# Tuning a helical minibinder against a barstar domain protein

The target is a barstar (barnase inhibitor) domain-containing protein from Bacillota, possibly a single domain of the full protein. Its site combines a helical surface, exposing valine, methionine and tyrosine, with a neighbouring loop that carries another tyrosine.

Target sequence: MIIIYSRGKSMTYEIDLSSVYNPDDLHEVIAGVLPLPEYYGGNLDALHDALSDIFEDTEISFVNTYEAQVMMPKYMAGLKRLCDDIQSENPKLKIIFD

Starting minibinder, 89 residues: SALIDAIRRLRAQVTSDPAINRRLLREQIVAVKALGSQLARRSPKFTRFADDAEDSIREMLATSDDPDELQQMAKDMAEIIIRVALRAQ

Predicted starting complex, target first:
């Protein structure tokens, strides 16, 4: 008899941006969903550091991103670029934008 | 509200003509700046809203020649301004 005990812990987070209009809104919502450290500084560098420390298989979905993309297109492009970079550095992370 | 109705009229004029849509976007800047101090008084969350909307519109006007992008922006920004203005009442 072969008994297979294998159950990886995987985490899924949904980050709803439907009322996000500026960078402060973005980081407030992110910090409310993700289990970020107390010292989270609320900027893209701080987010990069926090995501690089994730060791569990983790999927993060940014949903309802339309208004944020209209209101702060350059900041959202920076967020997407950061997410691309961290996914290449940390294979545990999958990050999806709607 | 007269300002909300003005923005609704701007949204209703959005068309396939990029010259018209560029004018409509410039008129939205005027409208959102007229709302700006009212929004900021209602909530600190909106202190920068009018400035941020203006910056986003001016960036689109400066960088895009795509009629579809301009048309979509003219619709989308008007809808966002209306939604925010209604929530601030």
């Amino acid at each position: 008899m072969i008994i297979i005990y294998s159950r990886g812990k995987s985490m899924t987070y949904e980050i709803d941006l439907s009322s996000v209009y500026n960078p402060d809104d973005l980081h407030e919502v992110i910090a409310g969903v993700l289990p970020l450290p107390e010292y989270y500084g609320g900027n893209l560098d701080a987010l990069h550091d926090a995501l690089s420390d994730i060791f569990e298989d983790t999927e993060i979905s940014f949903v309802n991103t339309y208004e944020a993309q209209v209101m702060m297109p350059k900041y959202m492009a920076g967020l997407k670029r950061l997410c691309d970079d961290i996914q290449s550095e940390n294979p545990k992370l999958k990050i999806i934008f709607d | 509200s007269a300002l909300i109705d003005a923005i609704r009229r701007l949204r209703a004029q959005v068309t396939s003509d990029p010259a018209i849509n560029r004018r409509l976007l410039r008129e939205q800047i005027v409208a959102v700046k007229a709302l700006g101090s009212q929004l900021a008084r209602r909530s600190p969350k909106f202190t920068r809203f009018a400035d941020d909307a203006e910056d986003s519109i001016r960036e689109m006007l400066a960088t895009s020649d795509d009629p579809d992008e301009l048309q979509q922006m003219a619709k989308d920004m008007a809808e966002i301004i209306i939604r925010v203005a209604l929530r601030a009442q």

The binder lays helices 3 and 4 across this site. Its F49, A53, M73, M77 and I80 cover target V70 and M71, while its K45, F46, F49 and V84 meet target Y21 in the loop. Around the rim, binder K45, E59 and R83 form salt bridges with target D25, K74 and E67, respectively.

All structures and outcomes here are computed predictions rather than measurements, and real binding may differ.

## D76→M and I80→Y

On binder helix 4, D76 hydrogen-bonds to target Y66 and touches V70, while I80 rests against target E67, V70 and M71. Binding under D76→M and I80→Y is predicted to be severely impaired.

Both new side chains still pack, and the tyrosine also reaches target Y66, but distant binder K45 loses its bonds to target S19 and D25. The larger ring may disturb how the binder sits, although the pair leaves the cause open.

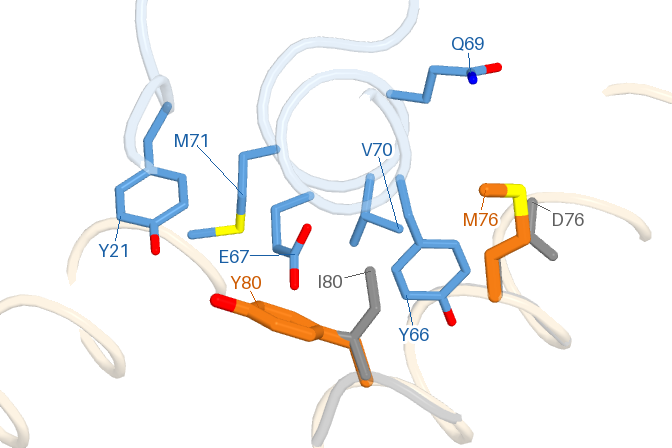
I80→Y and D76→M near target Y66, E67, V70 and M71, with the old binder laid onto the new pose, old side chains gray, new ones orange and target residues blue. The close-ups each come from a single predicted structure, whose polar contacts are dashed; the text goes by what most predictions agree on, which may be fewer bonds.

## D76→V and I80→Q

The same binder positions, over target Y66, E67, V70 and M71, now take valine and glutamine. When these mutations are applied, contact with the target should weaken sharply.

No reliable pose emerges. Plausibly, a polar amide at 80 is costly to bury against greasy side chains, but the valine may contribute too.

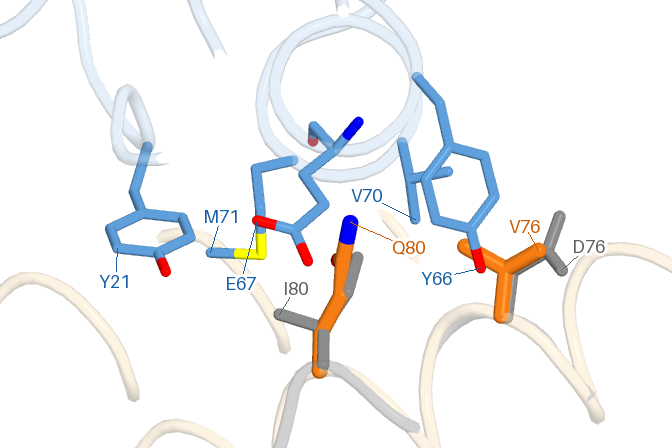
I80→Q and D76→V laid onto the earlier design's pose, near target Y66, E67, V70 and M71.

## E79→D

Binder E79, which only grazes target Y66, is shortened by a methylene. The complex bearing E79→D is likely no different in strength from that of the current lead, still the starting design.

The aspartate makes no lasting contact, as suits a peripheral position. Binder F46 slips off target Y21 and binder I80 off target M71, at no apparent cost.

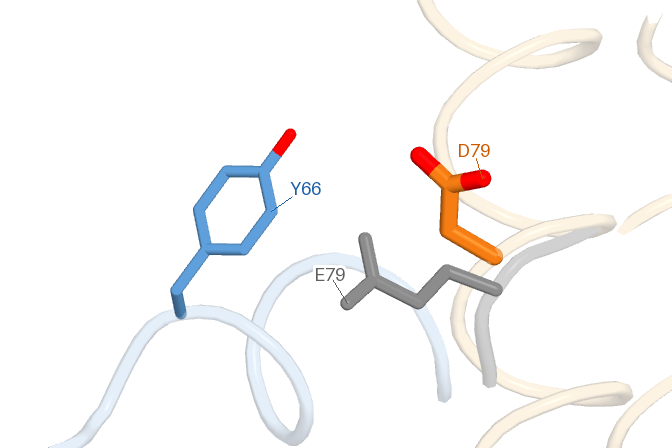
E79→D beside target Y66.

## S37→E

S37 sits on binder helix 2, with no regular target partner. Binding under S37→E is expected to be preserved. The glutamate also finds no partner, so its charge is presumably too remote to matter.

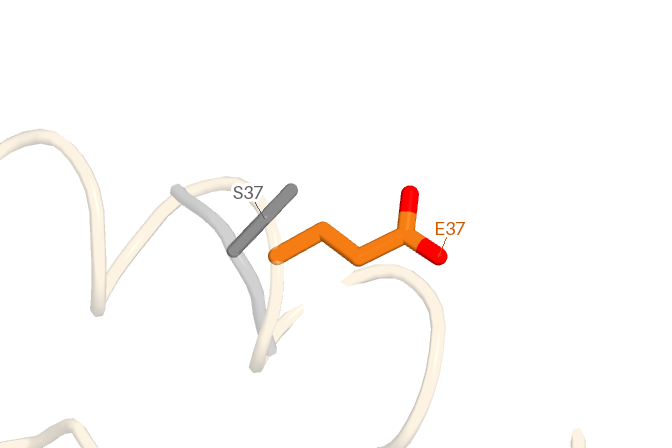
S37→E, with the old binder laid onto the new pose and no target residue near enough to draw.

## A53→R

On binder helix 3, the methyl group of A53 lies against target M71. When A53→R is applied, contact with the target should weaken drastically.

This candidate cannot be placed with confidence. A long, charged side chain probably has no room in so close a nonpolar contact.

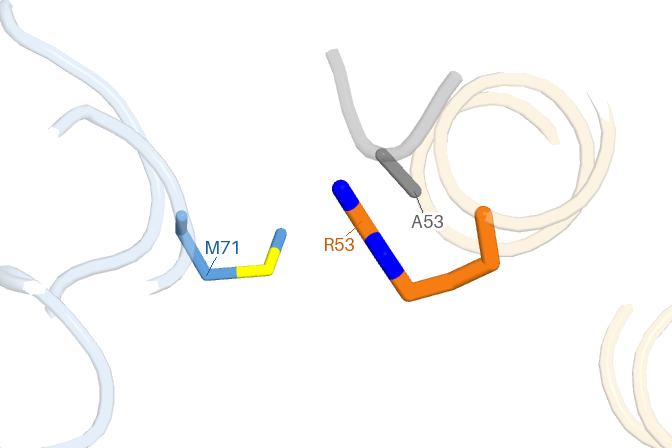
A53→R beside target M71.

## D52→H and M77→V

Binder D52 brushes target Y21, N22 and M71, while binder M77 lies across target V70 and M71. The complex bearing D52→H and M77→V is likely far looser than with the current lead.

Again there is no trustworthy pose. Valine may be too short to replace methionine, though its effect cannot be separated from the histidine's.

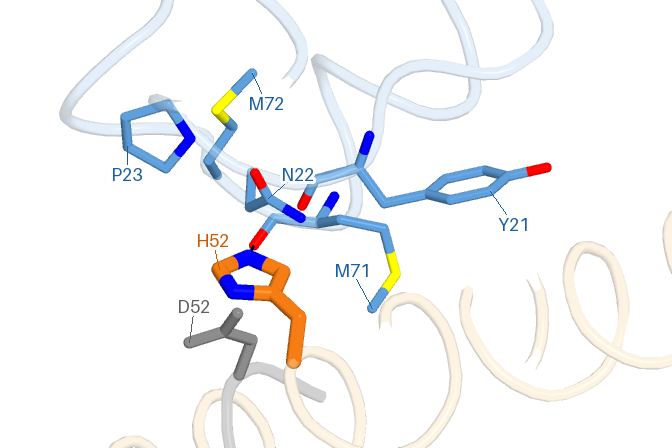
D52→H near target Y21, N22 and M71.

## K45→H and D76→W

Binder K45 touches target Y21, pairs with D25 and hydrogen-bonds to the S19 backbone; binder D76 hydrogen-bonds to target Y66. Binding under K45→H and D76→W is modelled as essentially preserved, and neither is kept.

The histidine lets go of the target. The tryptophan covers target Y66 and V70 without the hydrogen bond, and binder R87 picks up target E67. Either the lost polar contacts are worth little, or the new ones compensate.

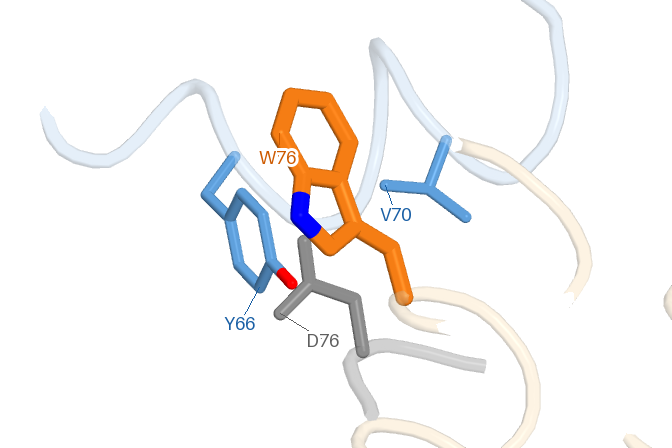
D76→W beside target Y66 and V70.

## M77→T

Here binder M77, which spans target V70 and M71, changes alone. When M77→T is applied, contact with the target should weaken greatly.

Threonine scarcely reaches target V70 and leaves M71 altogether, and several contacts of binder K45 and F46 also go. Methionine's long, flexible, nonpolar chain seems to fill a space that a short, branched one cannot.

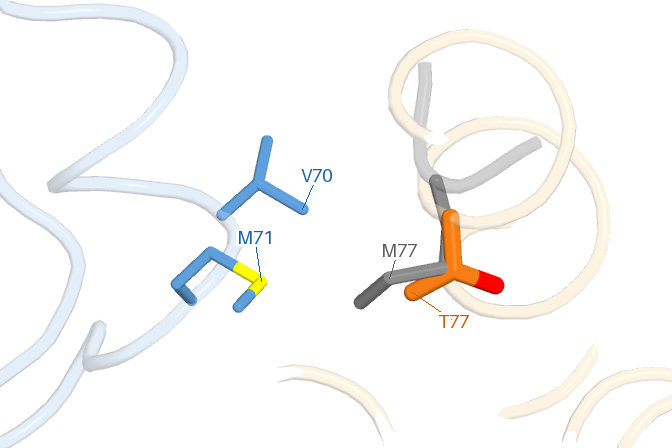
M77→T beside target V70 and M71.

## M73→F

One turn earlier on helix 4, binder M73 leans on target V70. The complex bearing M73→F is likely tighter than with the starting design, and this candidate becomes the current lead.

Phenylalanine meets the same valine, perhaps offering a broader, more rigid surface. Elsewhere, binder S56 now hydrogen-bonds to the target M71 backbone and binder R87 pairs with target E67. Binder K45 loses its bonds to target S19 and D25, which suggests they are dispensable.

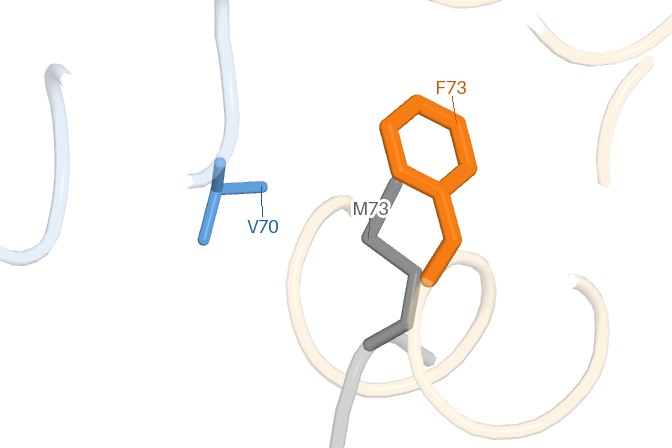
M73→F beside target V70.

## F49→L and M77→F

In the current lead, binder F49 bridges target Y21 and M71, and binder M77 touches that same methionine. Binding under F49→L and M77→F is predicted to be heavily impaired.

Leucine only skims both partners, the new phenylalanine sits on target V70, and the pose shifts, taking binder S56 off target M71. A ring at 77 apparently cannot make up for one removed at 49, and either mutation could be responsible.

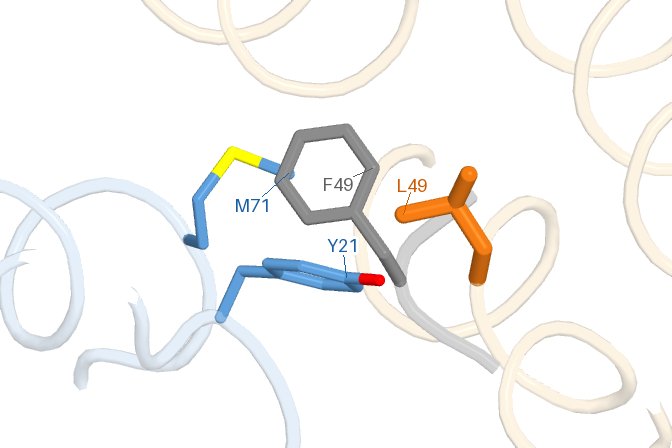
F49→L near target Y21 and M71, with the old binder laid onto the new pose.

## D52→N and M60→W

Binder D52 now hydrogen-bonds to target N22, close to the like charge of target D25; binder M60 hardly reaches target P73. When D52→N and M60→W are applied, contact with the target should weaken.

Asparagine removes the repulsion but loses the hydrogen bond. Tryptophan settles on target P73 and bonds to the V70 backbone, while binder R87 releases target Y21 and E67. The losses seem to outweigh the added packing.

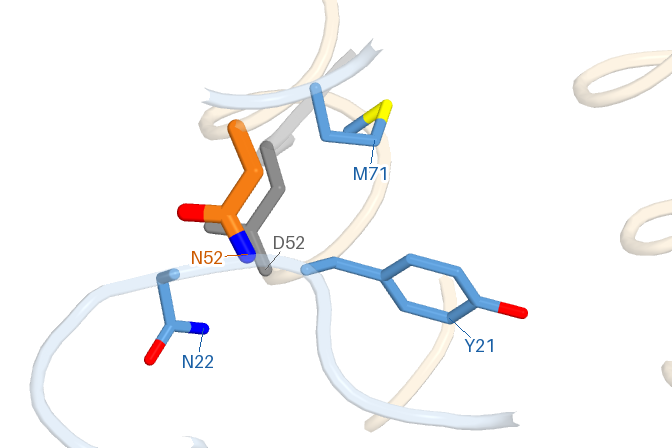
D52→N near target Y21, N22 and M71.

## E59→W

Binder E59, on helix 3, makes only glancing contact with target K74 in the current lead. The complex bearing E59→W is likely looser.

Tryptophan lies against target P73 and K74, and binder K45 regains its starting contacts. However, binder S56 loses its bond to target M71, and binder R87 again disengages. Bulk at this edge may pull the binder out of its preferred seating.

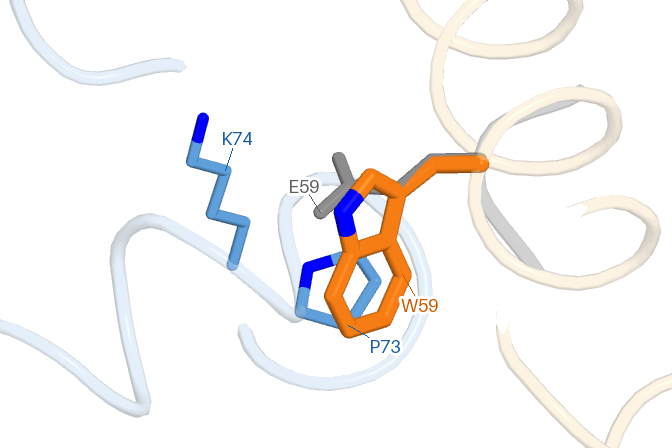
E59→W near target P73 and K74, with the old binder laid onto the new pose.

## E79→D and I80→V

Binder E79 grazes target Y66, and binder I80 contacts target Y66, E67 and V70. Each is trimmed by one carbon. Binding under these mutations is predicted to be improved, and both join F73 in the current lead.

Valine keeps the same partners, and aspartate remains marginal. Binder M77 regains target V70, and binder T63 hydrogen-bonds to target K74. The smaller valine may let the helices settle closer. E79→D made little difference earlier, which fits that reading, but I80→V is not tested alone.

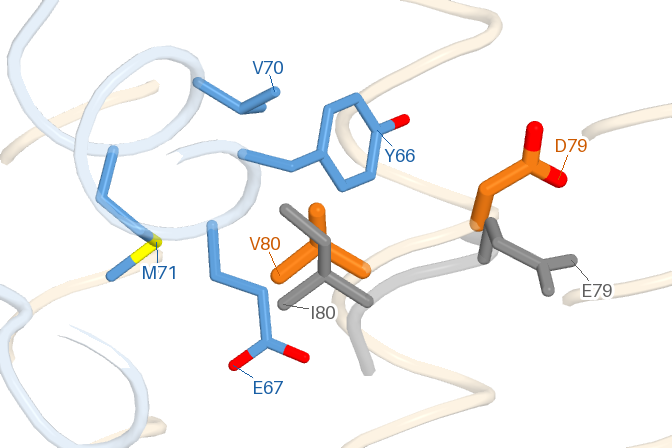
I80→V and E79→D near target Y66, E67, V70 and M71.

## D52→M and S56→D

Binder D52 hydrogen-bonds to target N22, and binder S56 to the target M71 backbone. When D52→M and S56→D are applied, contact with the target should weaken severely.

Methionine rests on target Y21 and N22, aspartate makes only faint contact, and both hydrogen bonds vanish. Binder F73 and M77 also leave target V70. A carboxylate cannot donate to a backbone carbonyl as serine can, which may explain part of the loss.

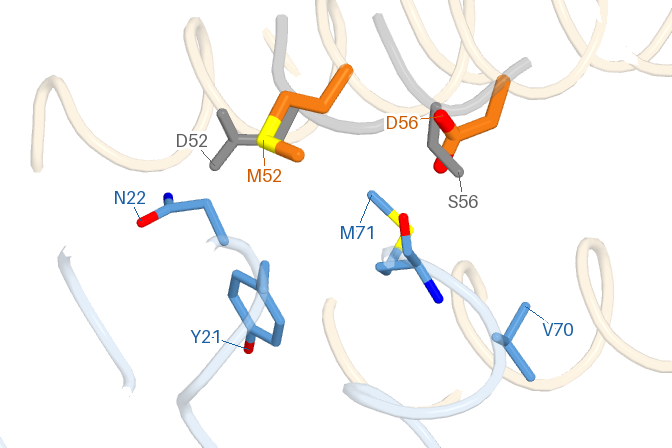
D52→M and S56→D near target Y21, N22, V70 and M71.

## D76→N and V80→I

Binder D76, against target Y66 and V70, loses its charge, and binder V80, against target Y66, E67 and V70, reverts to isoleucine. The resulting complex is likely looser than with the current lead.

Asparagine retains the hydrogen bond to target Y66, and isoleucine keeps valine's partners. Yet binder A53, M77 and V84 lose target M71, V70 and Y21, respectively, as though extra bulk at 80 props the surfaces apart. The asparagine may also play a part.

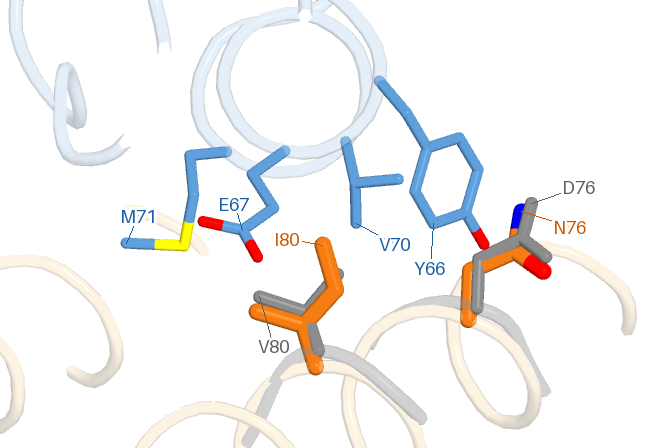
V80→I and D76→N near target Y66, E67, V70 and M71.

## D52→Q and V80→L

This candidate lengthens binder D52, bonded to target N22, and binder V80, seated on target Y66, E67 and V70. Binding under D52→Q and V80→L is expected to be impaired.

Glutamine keeps the hydrogen bond, and leucine additionally reaches target M71. But binder F73 leaves target V70, and binder D76 loses its bond to target Y66. A larger residue at 80 may again be displacing its neighbours.

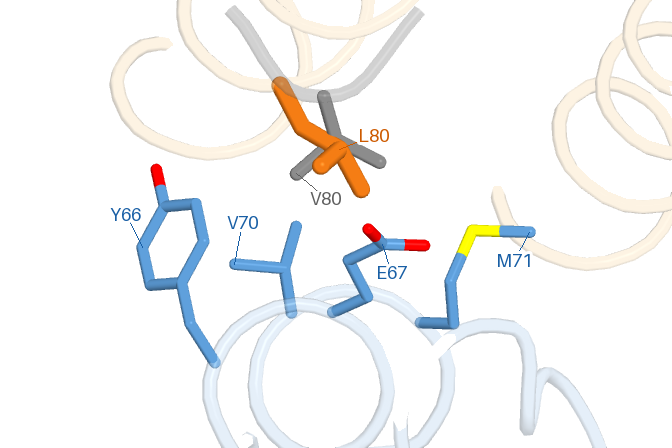
V80→L near target Y66, E67, V70 and M71.

## F49→V and A53→V

Binder F49 spans target Y21 and M71, and binder A53 touches that methionine a turn further along. When both become valine, contact with the target should weaken.

Binder V49 reaches only target Y21, while binder V53 stays on target M71, and the bond from binder T63 to target K74 goes. Losing the aromatic bridge is a plausible cause, though crowding at 53 is also possible.

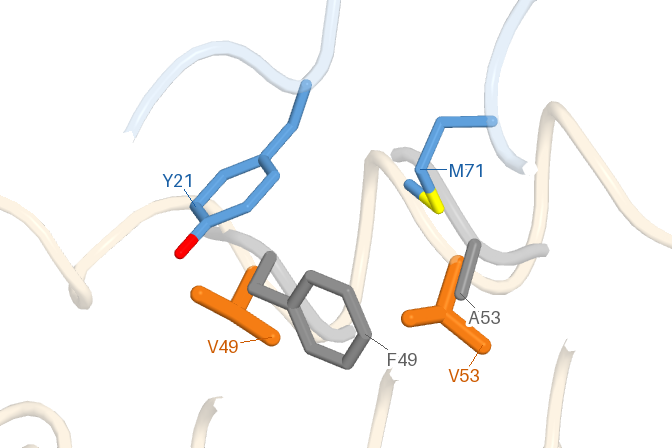
F49→V and A53→V near target Y21 and M71.

## The design carrying M73→F, E79→D and I80→V

The best candidate overall carries these three helix 4 mutations. It is predicted to bind far better than the starting design, with a confidently modelled interface.

Final sequence: SALIDAIRRLRAQVTSDPAINRRLLREQIVAVKALGSQLARRSPKFTRFADDAEDSIREMLATSDDPDELQQFAKDMADVIIRVALRAQ

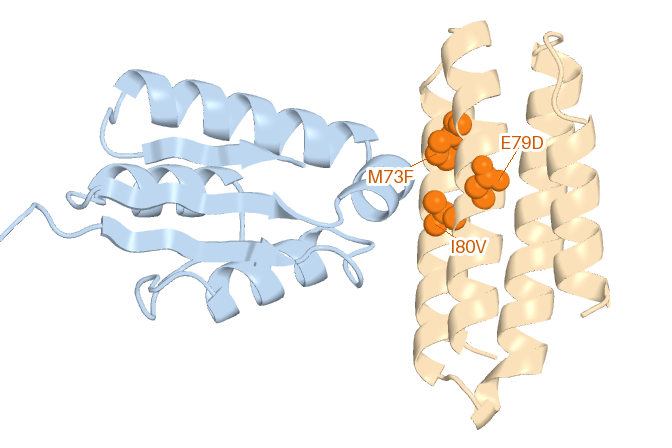
The whole final complex, with the target pale blue, the binder pale orange and side chains that differ from the start as orange spheres.

## What this target wants from a binder

The predictions favor a closely fitted nonpolar surface over target V70 and M71. On the binder, that means phenylalanine at 73, a long, flexible methionine at 77 and a small residue at 53, each supported by a single mutation. Paired mutations suggest a compact valine at 80 and an aromatic ring at 49 to link target Y21 with M71.

Around this core, the favored design has binder S56 bonded to the target backbone, binder D52 to target N22, and binder R83 and R87 paired with target E67. Binder D76 bonds to target Y66 but may be replaceable, and binder positions 37, 45 and 79 appear tolerant of the changes tried.

The predictions argue against arginine at 53 and short, branched residues at 77, and less directly against an acid at 56 or larger or polar residues at 80. Candidates with tryptophan at 59 or 60 gain local packing yet fare worse, so any added contact needs weighing against what it displaces elsewhere.